A minibinder against a 2Fe-2S ferredoxin-type protein

The target was a 2Fe-2S ferredoxin-type domain-containing protein from Pentapetalae: VHRYLCTTATDSCNDKNEVEQTVSVTFVETDGTQKHAKVPVGTSMLEAALSNDIELEGACEGSCACSTCHLIVMDVDYYNKLLDPTDEENDMLDLAFGLTETSRLGCQIEAKPEIDGIRLALPGAT

The starting design was a 74-residue minibinder: SPIEAYRARLMPRIVRVVMSLLAQGQEELAYRIQRQMLFKLYGEEMSEEEFERFVEETYREIVREFEEELRRRQ

Predicted structure:
Amino acid sequence: VHRYLCTTATDSCNDKNEVEQTVSVTFVETDGTQKHAKVPVGTSMLEAALSNDIELEGACEGSCACSTCHLIVMDVDYYNKLLDPTDEENDMLDLAFGLTETSRLGCQIEAKPEIDGIRLALPGAT
Amino acid sequence: SPIEAYRARLMPRIVRVVMSLLAQGQEELAYRIQRQMLFKLYGEEMSEEEFERFVEETYREIVREFEEELRRRQ
């Protein structure tokens, strides 16, 4: 039983190296529905959305930076914690519908402890 | 010109998105998304009639390219 300290009934796993960490992410859909997800560190928000049945329009299959995974980071403080977008991401965002000041592509946002609690809105369906 | 260079840089990205959607079997969405992206690049420089013809022509070219790619993978 104590052999399971990292994975089962005790909290001692939180102190060990290589313990899988998760990040709390809230997806806000266009109708205002909030879907909460626990996302493993290193997982993109595109992968997280697909795994949680979030209605991303025409989601790319993980290998494309494309405008169909457009998400809006609801809090500027969280937006400012993200790595700067590459030129490729900026080009694809230019093609996105419903851009905002805090728009990013979901495939370019990776879960990391610094963004625990991030809230991501889907662009409006107009 | 700068606008033409910009369009030339973005067109291949549009093609990639459309081909990805076609590979998923989402033809209606592929057409609609392609149209939205092309409108951002060209919508103010064409009449509506010219634009719709351009969209349809471009889509047919992408579908043909997608089908050729499928044949090469056999």

The site combined an acidic target helix, carrying Glu88, Asp91 and Asp94 around the hydrophobic Met92 and Leu95, with a loop region running from Glu57 to Thr68. The binder's first helix met the acidic helix with Arg9, Arg13 and Arg16, while Leu10, Ile14, Met37 and Leu41, drawn from its first and second helices, gathered around target Leu95. All structures and changes in binding described here came from computation, not experiment.

The first variant changed Ile33 to Arg in the binder's second helix, and predicted affinity fell sharply. Ile33 had rested against target Thr68, and with arginine there was no reliable model of the complex. A long, charged side chain probably fitted poorly where a compact hydrophobic one had sat.

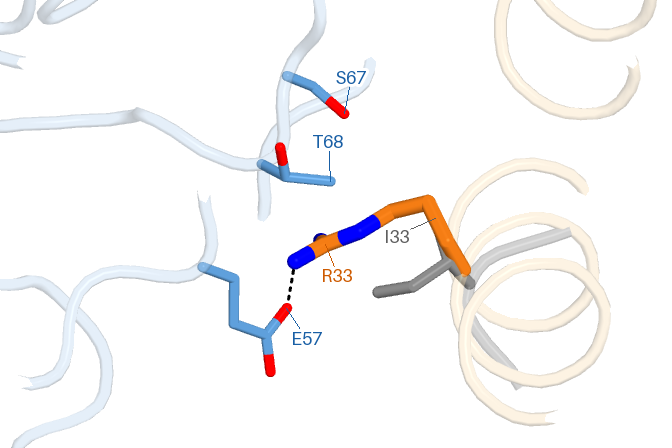
Ile33 to Arg, with the old side chain in gray, the new one in orange and target Glu57, Ser67 and Thr68 in blue. Only one of the repeated predictions is pictured each time, with dashes for its possible hydrogen bonds; some don't hold up in repeat predictions, and the text doesn't count them.

Tyr6 to Lys, Arg9 to Tyr, Gln36 to Val and Leu41 to Trp together came out far behind the start in the prediction. Tyr6 had hydrogen-bonded to target Asp94, Arg9 had paired with target Asp91, Gln36 had grazed target Phe97 and Leu41 had leaned on target Leu95. The variant could not be placed with confidence, and no single mutation could be blamed.

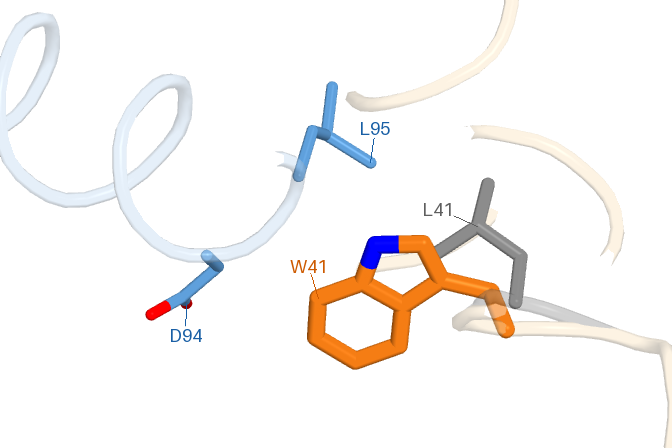
Leu41 to Trp beside target Asp94 and Leu95, with the variant laid onto the earlier pose.

With Tyr6 to Ile, Val17 to Ala, Leu21 to Phe and Lys40 to Asp, predicted affinity dropped steeply, and no clear binding mode emerged. Besides Tyr6, this removed Val17, which had touched target Cys66, and Lys40, which had hydrogen-bonded to the backbone of target Asp94 and Ala96. Aspartate may have been repelled by the acidic surface, though its effect was not isolated.

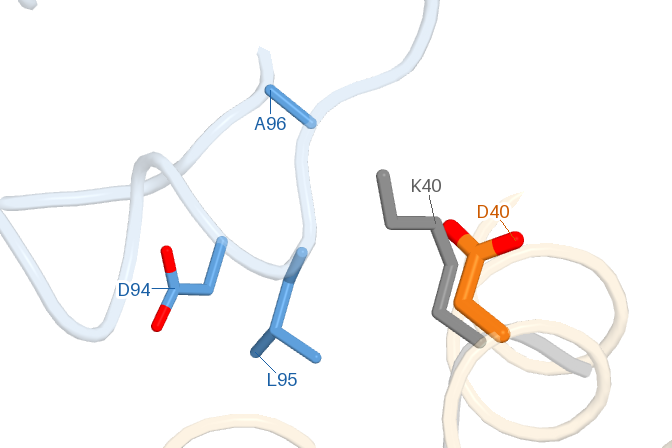
Lys40 to Asp near target Asp94, Leu95 and Ala96, superimposed on the earlier pose.

Lys40 to Ile alone left predicted affinity about where it was. Isoleucine gave up the backbone hydrogen bonds but lay against target Leu95 and Ala96, suggesting that nonpolar contact could stand in for them at this second-helix position. The starting sequence remained the working design.

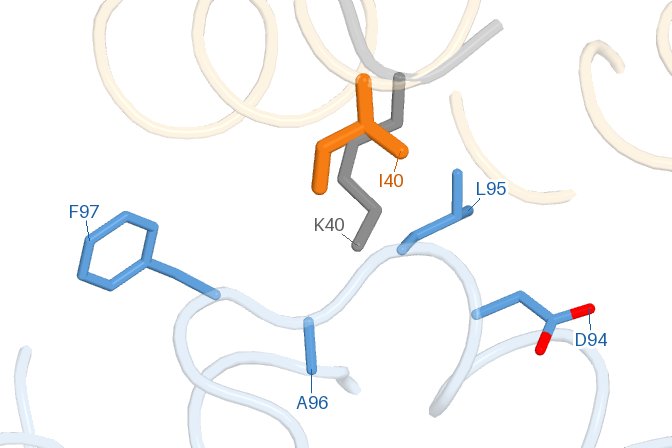
Lys40 to Ile with target Asp94, Leu95, Ala96 and Phe97.

Arg13 to Glu and Leu21 to Thr, both in the first helix, put the variant far behind in the prediction. Leu21 had no consistent partner, but Arg13 had formed salt bridges with target Glu88 and Asp91. Charge repulsion seemed the likelier cause, although there was no dependable complex in which to check it.

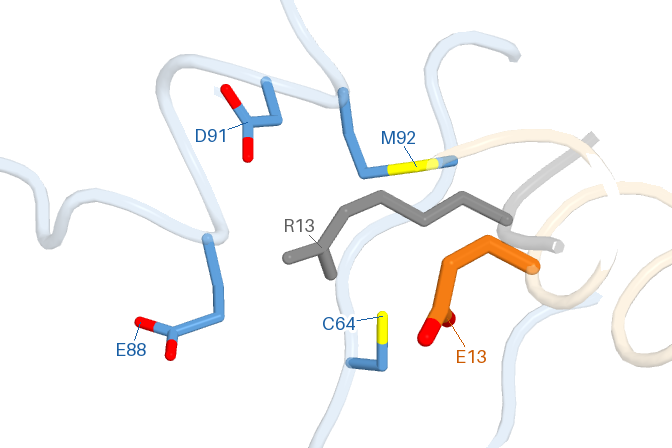
Arg13 to Glu among target Cys64, Glu88, Asp91 and Met92.

Arg13 to Leu raised predicted affinity. The salt bridges disappeared, yet leucine stayed against target Asp91 and Met92, and binder Val17 gained contact with that methionine too. Exposed salt bridges often yield little once the cost of shedding water is paid, so improved hydrophobic packing plausibly outweighed their loss. This variant became the working design.

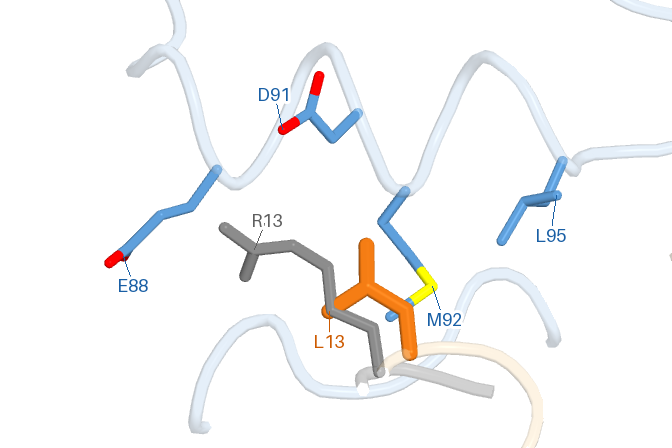
Arg13 to Leu with target Glu88, Asp91, Met92 and Leu95.

Leu13 to Lys with Ser20 to Ile came out level with that design in the prediction. Lysine kept the packing against target Asp91 and Met92 and added a salt bridge to Asp91, while binder Val17 lost touch with Met92. Position 20 traded glancing contacts with target Ala59 and Glu61 for one with Ser63. Gains and losses may have cancelled, and neither mutation was kept.

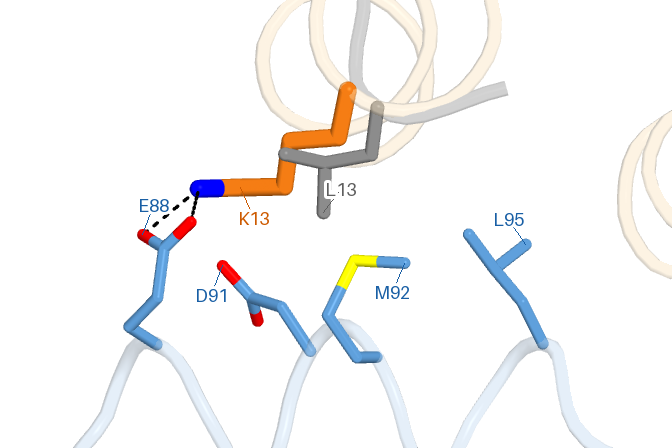
Leu13 to Lys facing target Glu88, Asp91, Met92 and Leu95.

Gln24 to Tyr and Gln36 to Phe lowered predicted affinity. The glutamines had made little or no contact, whereas the tyrosine lay on target Leu50 and Ser51 and the phenylalanine on target Cys64, Ala65 and Cys66. The binder had shifted to a different pose, however, so these contacts were not simple additions to the old interface.

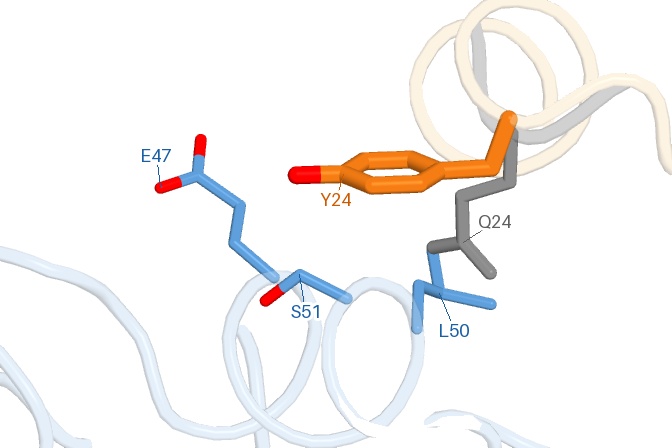
Gln24 to Tyr near target Glu47, Leu50 and Ser51, with the old binder laid onto the new pose.

After Leu13 to Ser and Ser20 to Arg, predicted affinity fell a long way, and the binder's placement became uncertain. Serine was probably too short to replace leucine against target Asp91 and Met92, and arginine may have crowded the target loop that Ser20 had only brushed. Either could have been responsible.

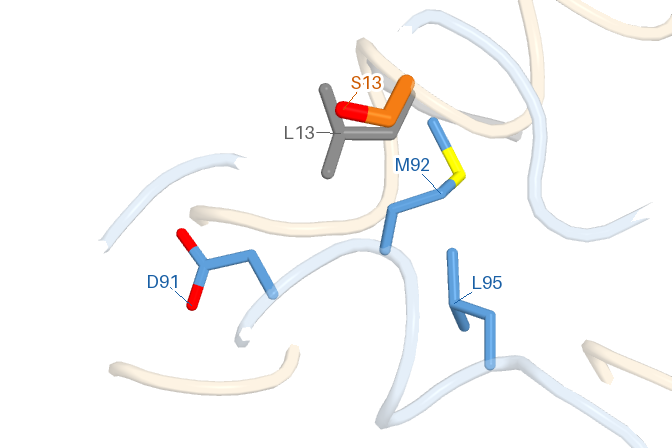
Leu13 to Ser with target Asp91, Met92 and Leu95, shown in the earlier pose.

Gln24 to Ser made no appreciable difference to predicted affinity. A marginal contact with target Ala59 vanished, as did the packing of binder Ile33 against target Thr68. The glutamine apparently contributed little in this setting, and the working design stayed as it was.

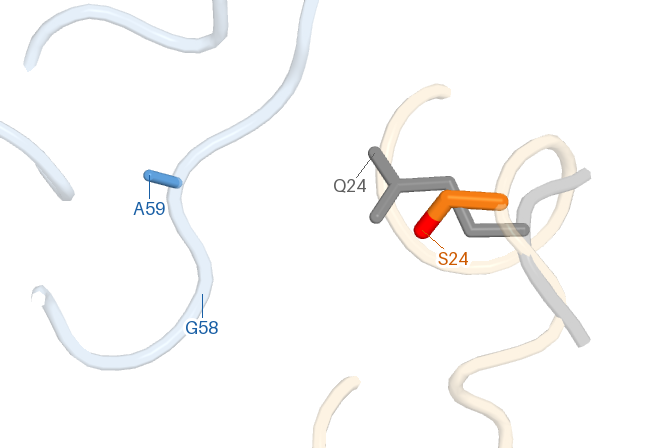
Gln24 to Ser beside target Gly58 and Ala59.

A variant carrying Leu13 to Tyr and Leu41 to Phe came out far behind in the prediction. Leu13 had covered target Asp91 and Met92, and Leu41 had met target Leu95. One or both aromatic rings may have been too bulky for this patch, but no trustworthy structure was available to show it.

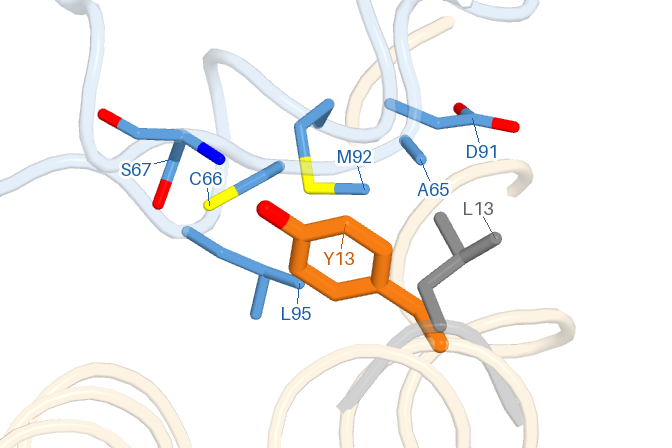
Leu13 to Tyr overlaid on the earlier pose, with target Ala65, Cys66, Ser67, Asp91, Met92 and Leu95.

Arg16 to Ala with Met37 to Gln caused a large fall in predicted affinity and left no well-defined complex. In the working design Arg16 only skimmed target Ala65 and Met92, while Met37 sat against target Leu95. A polar amide beside that leucine could have been costly, as could the loss of positive charge near an acidic surface.

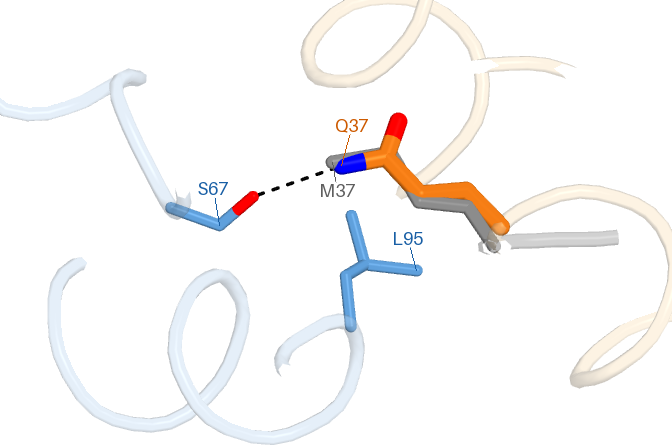
Met37 to Gln near target Ser67 and Leu95.

Arg16 to Pro, on its own, sent predicted affinity far down, with no convincing pose. The arginine's light contacts hardly accounted for so much. Proline lacks a backbone amide hydrogen and tends to kink helices, so distortion of the binder's first helix was a reasonable explanation.

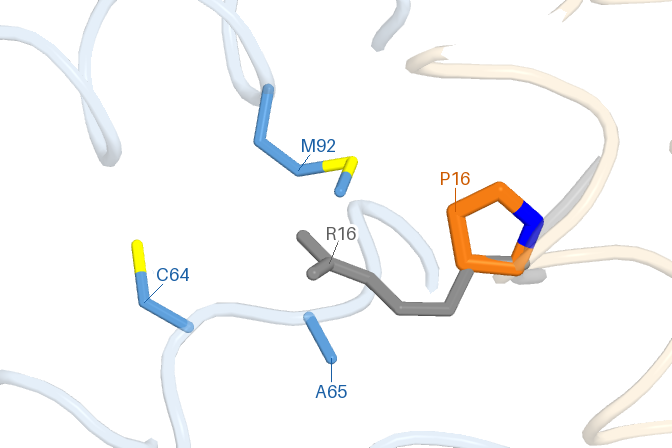
Arg16 to Pro placed on the earlier pose, beside target Cys64, Ala65 and Met92.

Ser20 to Tyr together with Gln24 to Tyr finished far behind in the prediction. Both original residues had lightly touched target Ala59, and Ser20 also Glu61. The variant found no settled position, perhaps because large rings on successive helical turns left too little room for the target loop.

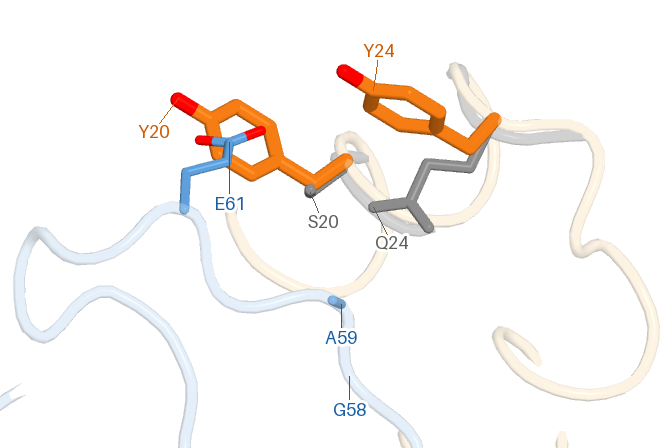
Gln24 to Tyr and Ser20 to Tyr with target Gly58, Ala59 and Glu61, overlaid on the earlier pose.

Leu13 to Lys, Ile14 to Val, Val17 to Ser and Ser20 to Val were combined along the first helix, and predicted affinity rose. Lys13 added a salt bridge to target Asp91 while preserving the packing there and on Met92, and Val14 still reached target Leu95. Ser17 stayed against target Cys66 and gained a hydrogen bond to the backbone of Ala65. Val20 only grazed the loop, and binder Tyr6 lost its packing on target Asp94. The new polar contacts may have helped, but the credit could not be divided. All four mutations entered the working design.

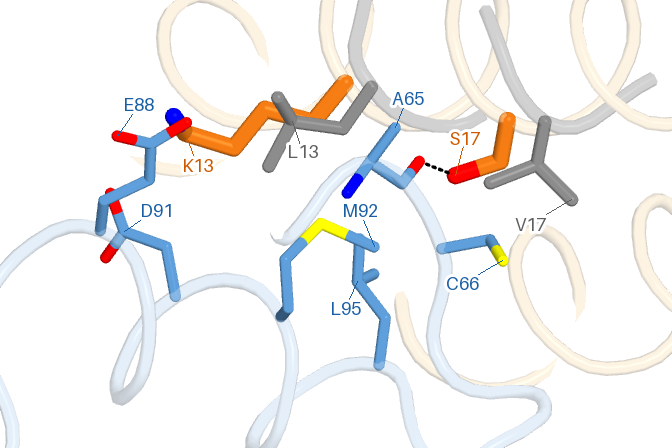
Leu13 to Lys and Val17 to Ser with target Ala65, Cys66, Glu88, Asp91, Met92 and Leu95.

On that background, Arg16 to Gln and Met37 to Phe cut predicted affinity heavily. Arg16 had by now been lying against target Ala65 and pairing with Glu88, whereas glutamine made no lasting contact. Binder Lys13 also lost its salt bridge to target Asp91, and binder Gln24 its hydrogen bond to the target Ala59 backbone. Phe37 still met target Leu95, so the lost polar contacts were the more visible suspects, though the ring might have helped displace them.

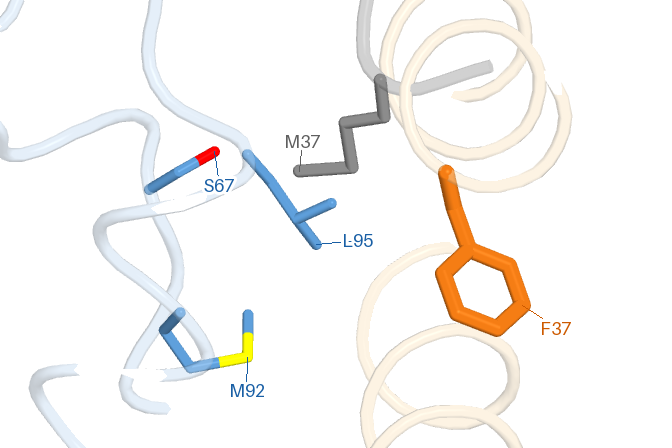
Met37 to Phe among target Ser67, Met92 and Leu95.

Ser17 to Met came out behind in the prediction. Methionine spread across target Cys66, Ser67 and Thr68, and binder Lys13 gained a salt bridge to target Glu88, but the hydrogen bond to the target Ala65 backbone was gone. Broader contact apparently did not make up for a small, well-placed hydroxyl.

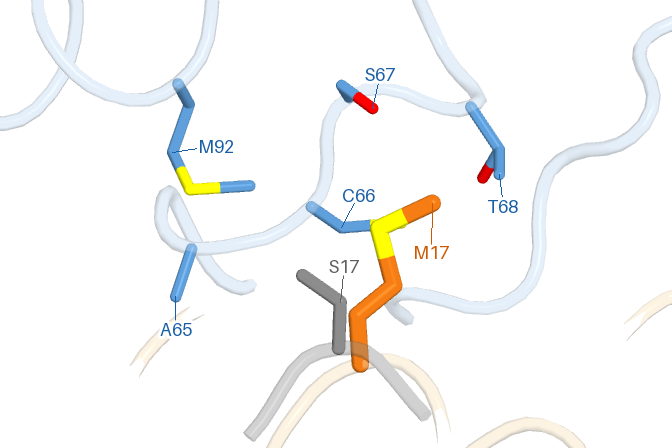
Ser17 to Met with target Ala65, Cys66, Ser67, Thr68 and Met92.

With Ser17 to Tyr, predicted affinity also fell. Tyrosine rested on target Cys66 and Thr68 and hydrogen-bonded to Thr68 instead of the Ala65 backbone. Taken with the methionine result, this suggested that small size or that particular backbone bond mattered more than hydrogen bonding as such. The working design kept serine.

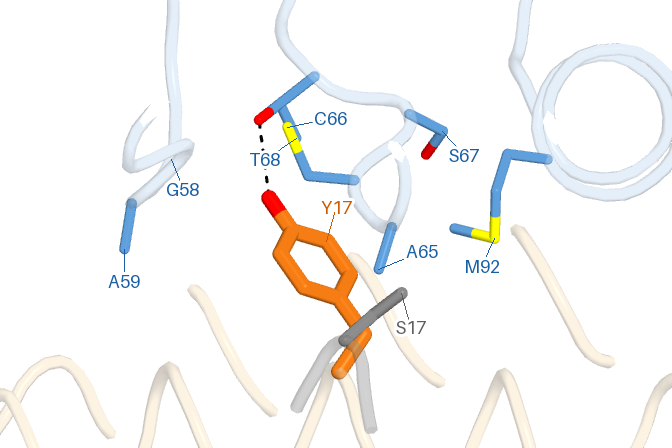
Ser17 to Tyr beside target Gly58, Ala59, Ala65 through Thr68, and Met92.

Gln26 to Lys, in the binder's connecting loop, and Leu29 to Thr, in its second helix, came out ahead in the prediction. Where glutamine had brushed target Gly58 and Ala59, lysine hydrogen-bonded to the Ala59 backbone and formed a salt bridge with target Glu61. Thr29 kept only a trace of leucine's contact with target Glu57 and grazed Ala59. Elsewhere, binder Arg9 paired with target Asp94, Arg16 bonded to the target Cys64 backbone and Val20 settled onto target Ala65. In exchange, binder Tyr6 and Gln24 lost their earlier hydrogen bonds, and Ser17 its packing on target Cys66. The lysine was a plausible source of the gain, though it was never tested alone, and both mutations were kept.

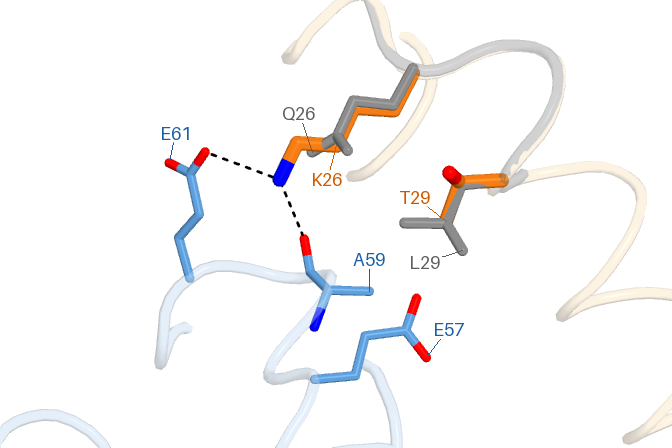
Gln26 to Lys and Leu29 to Thr near target Glu57, Ala59 and Glu61, with the old binder laid onto the new pose.

That variant was the best overall, with a confidently modelled interface and a predicted affinity far above that of the start. Its sequence was: SPIEAYRARLMPKVVRSVMVLLAQGKEETAYRIQRQMLFKLYGEEMSEEEFERFVEETYREIVREFEEELRRRQ

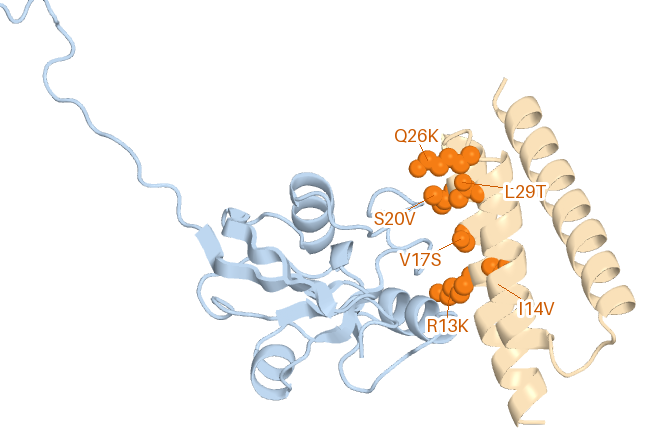
The whole final complex, with the target in pale blue, the binder in pale orange and side chains that differ from the start as orange spheres.

Taken together, the predictions favored a hydrophobic center bordered by positive charge. Binder Leu10, Met37 and Leu41 covered target Leu95, and binder Ile33 met target Thr68. Around them, binder Arg9, Lys13 and Arg16 engaged target Glu88, Asp91 and Asp94, while binder Lys26 and Arg32 paired with target Glu61 and Glu57, respectively. Not every charge was needed: binder position 13 did well with leucine or lysine, both able to lie along target Met92, and position 40 accepted isoleucine. Facing the target loop, the favored design had small side chains, with serine at 17 bonding to the backbone and valine at 20.

The predictions argued against arginine at binder position 33, proline at 16 and large side chains at 17. Less certainly, because these mutations came in combinations, they also disfavored acidic residues facing the acidic helix, loss of Arg16, and new aromatic rings around target Met92, Leu95 or the loop. Additional contact alone did not ensure higher predicted affinity, and this site seemed best served by aliphatic packing, complementary charge and hydrogen bonds to the target's loop backbone.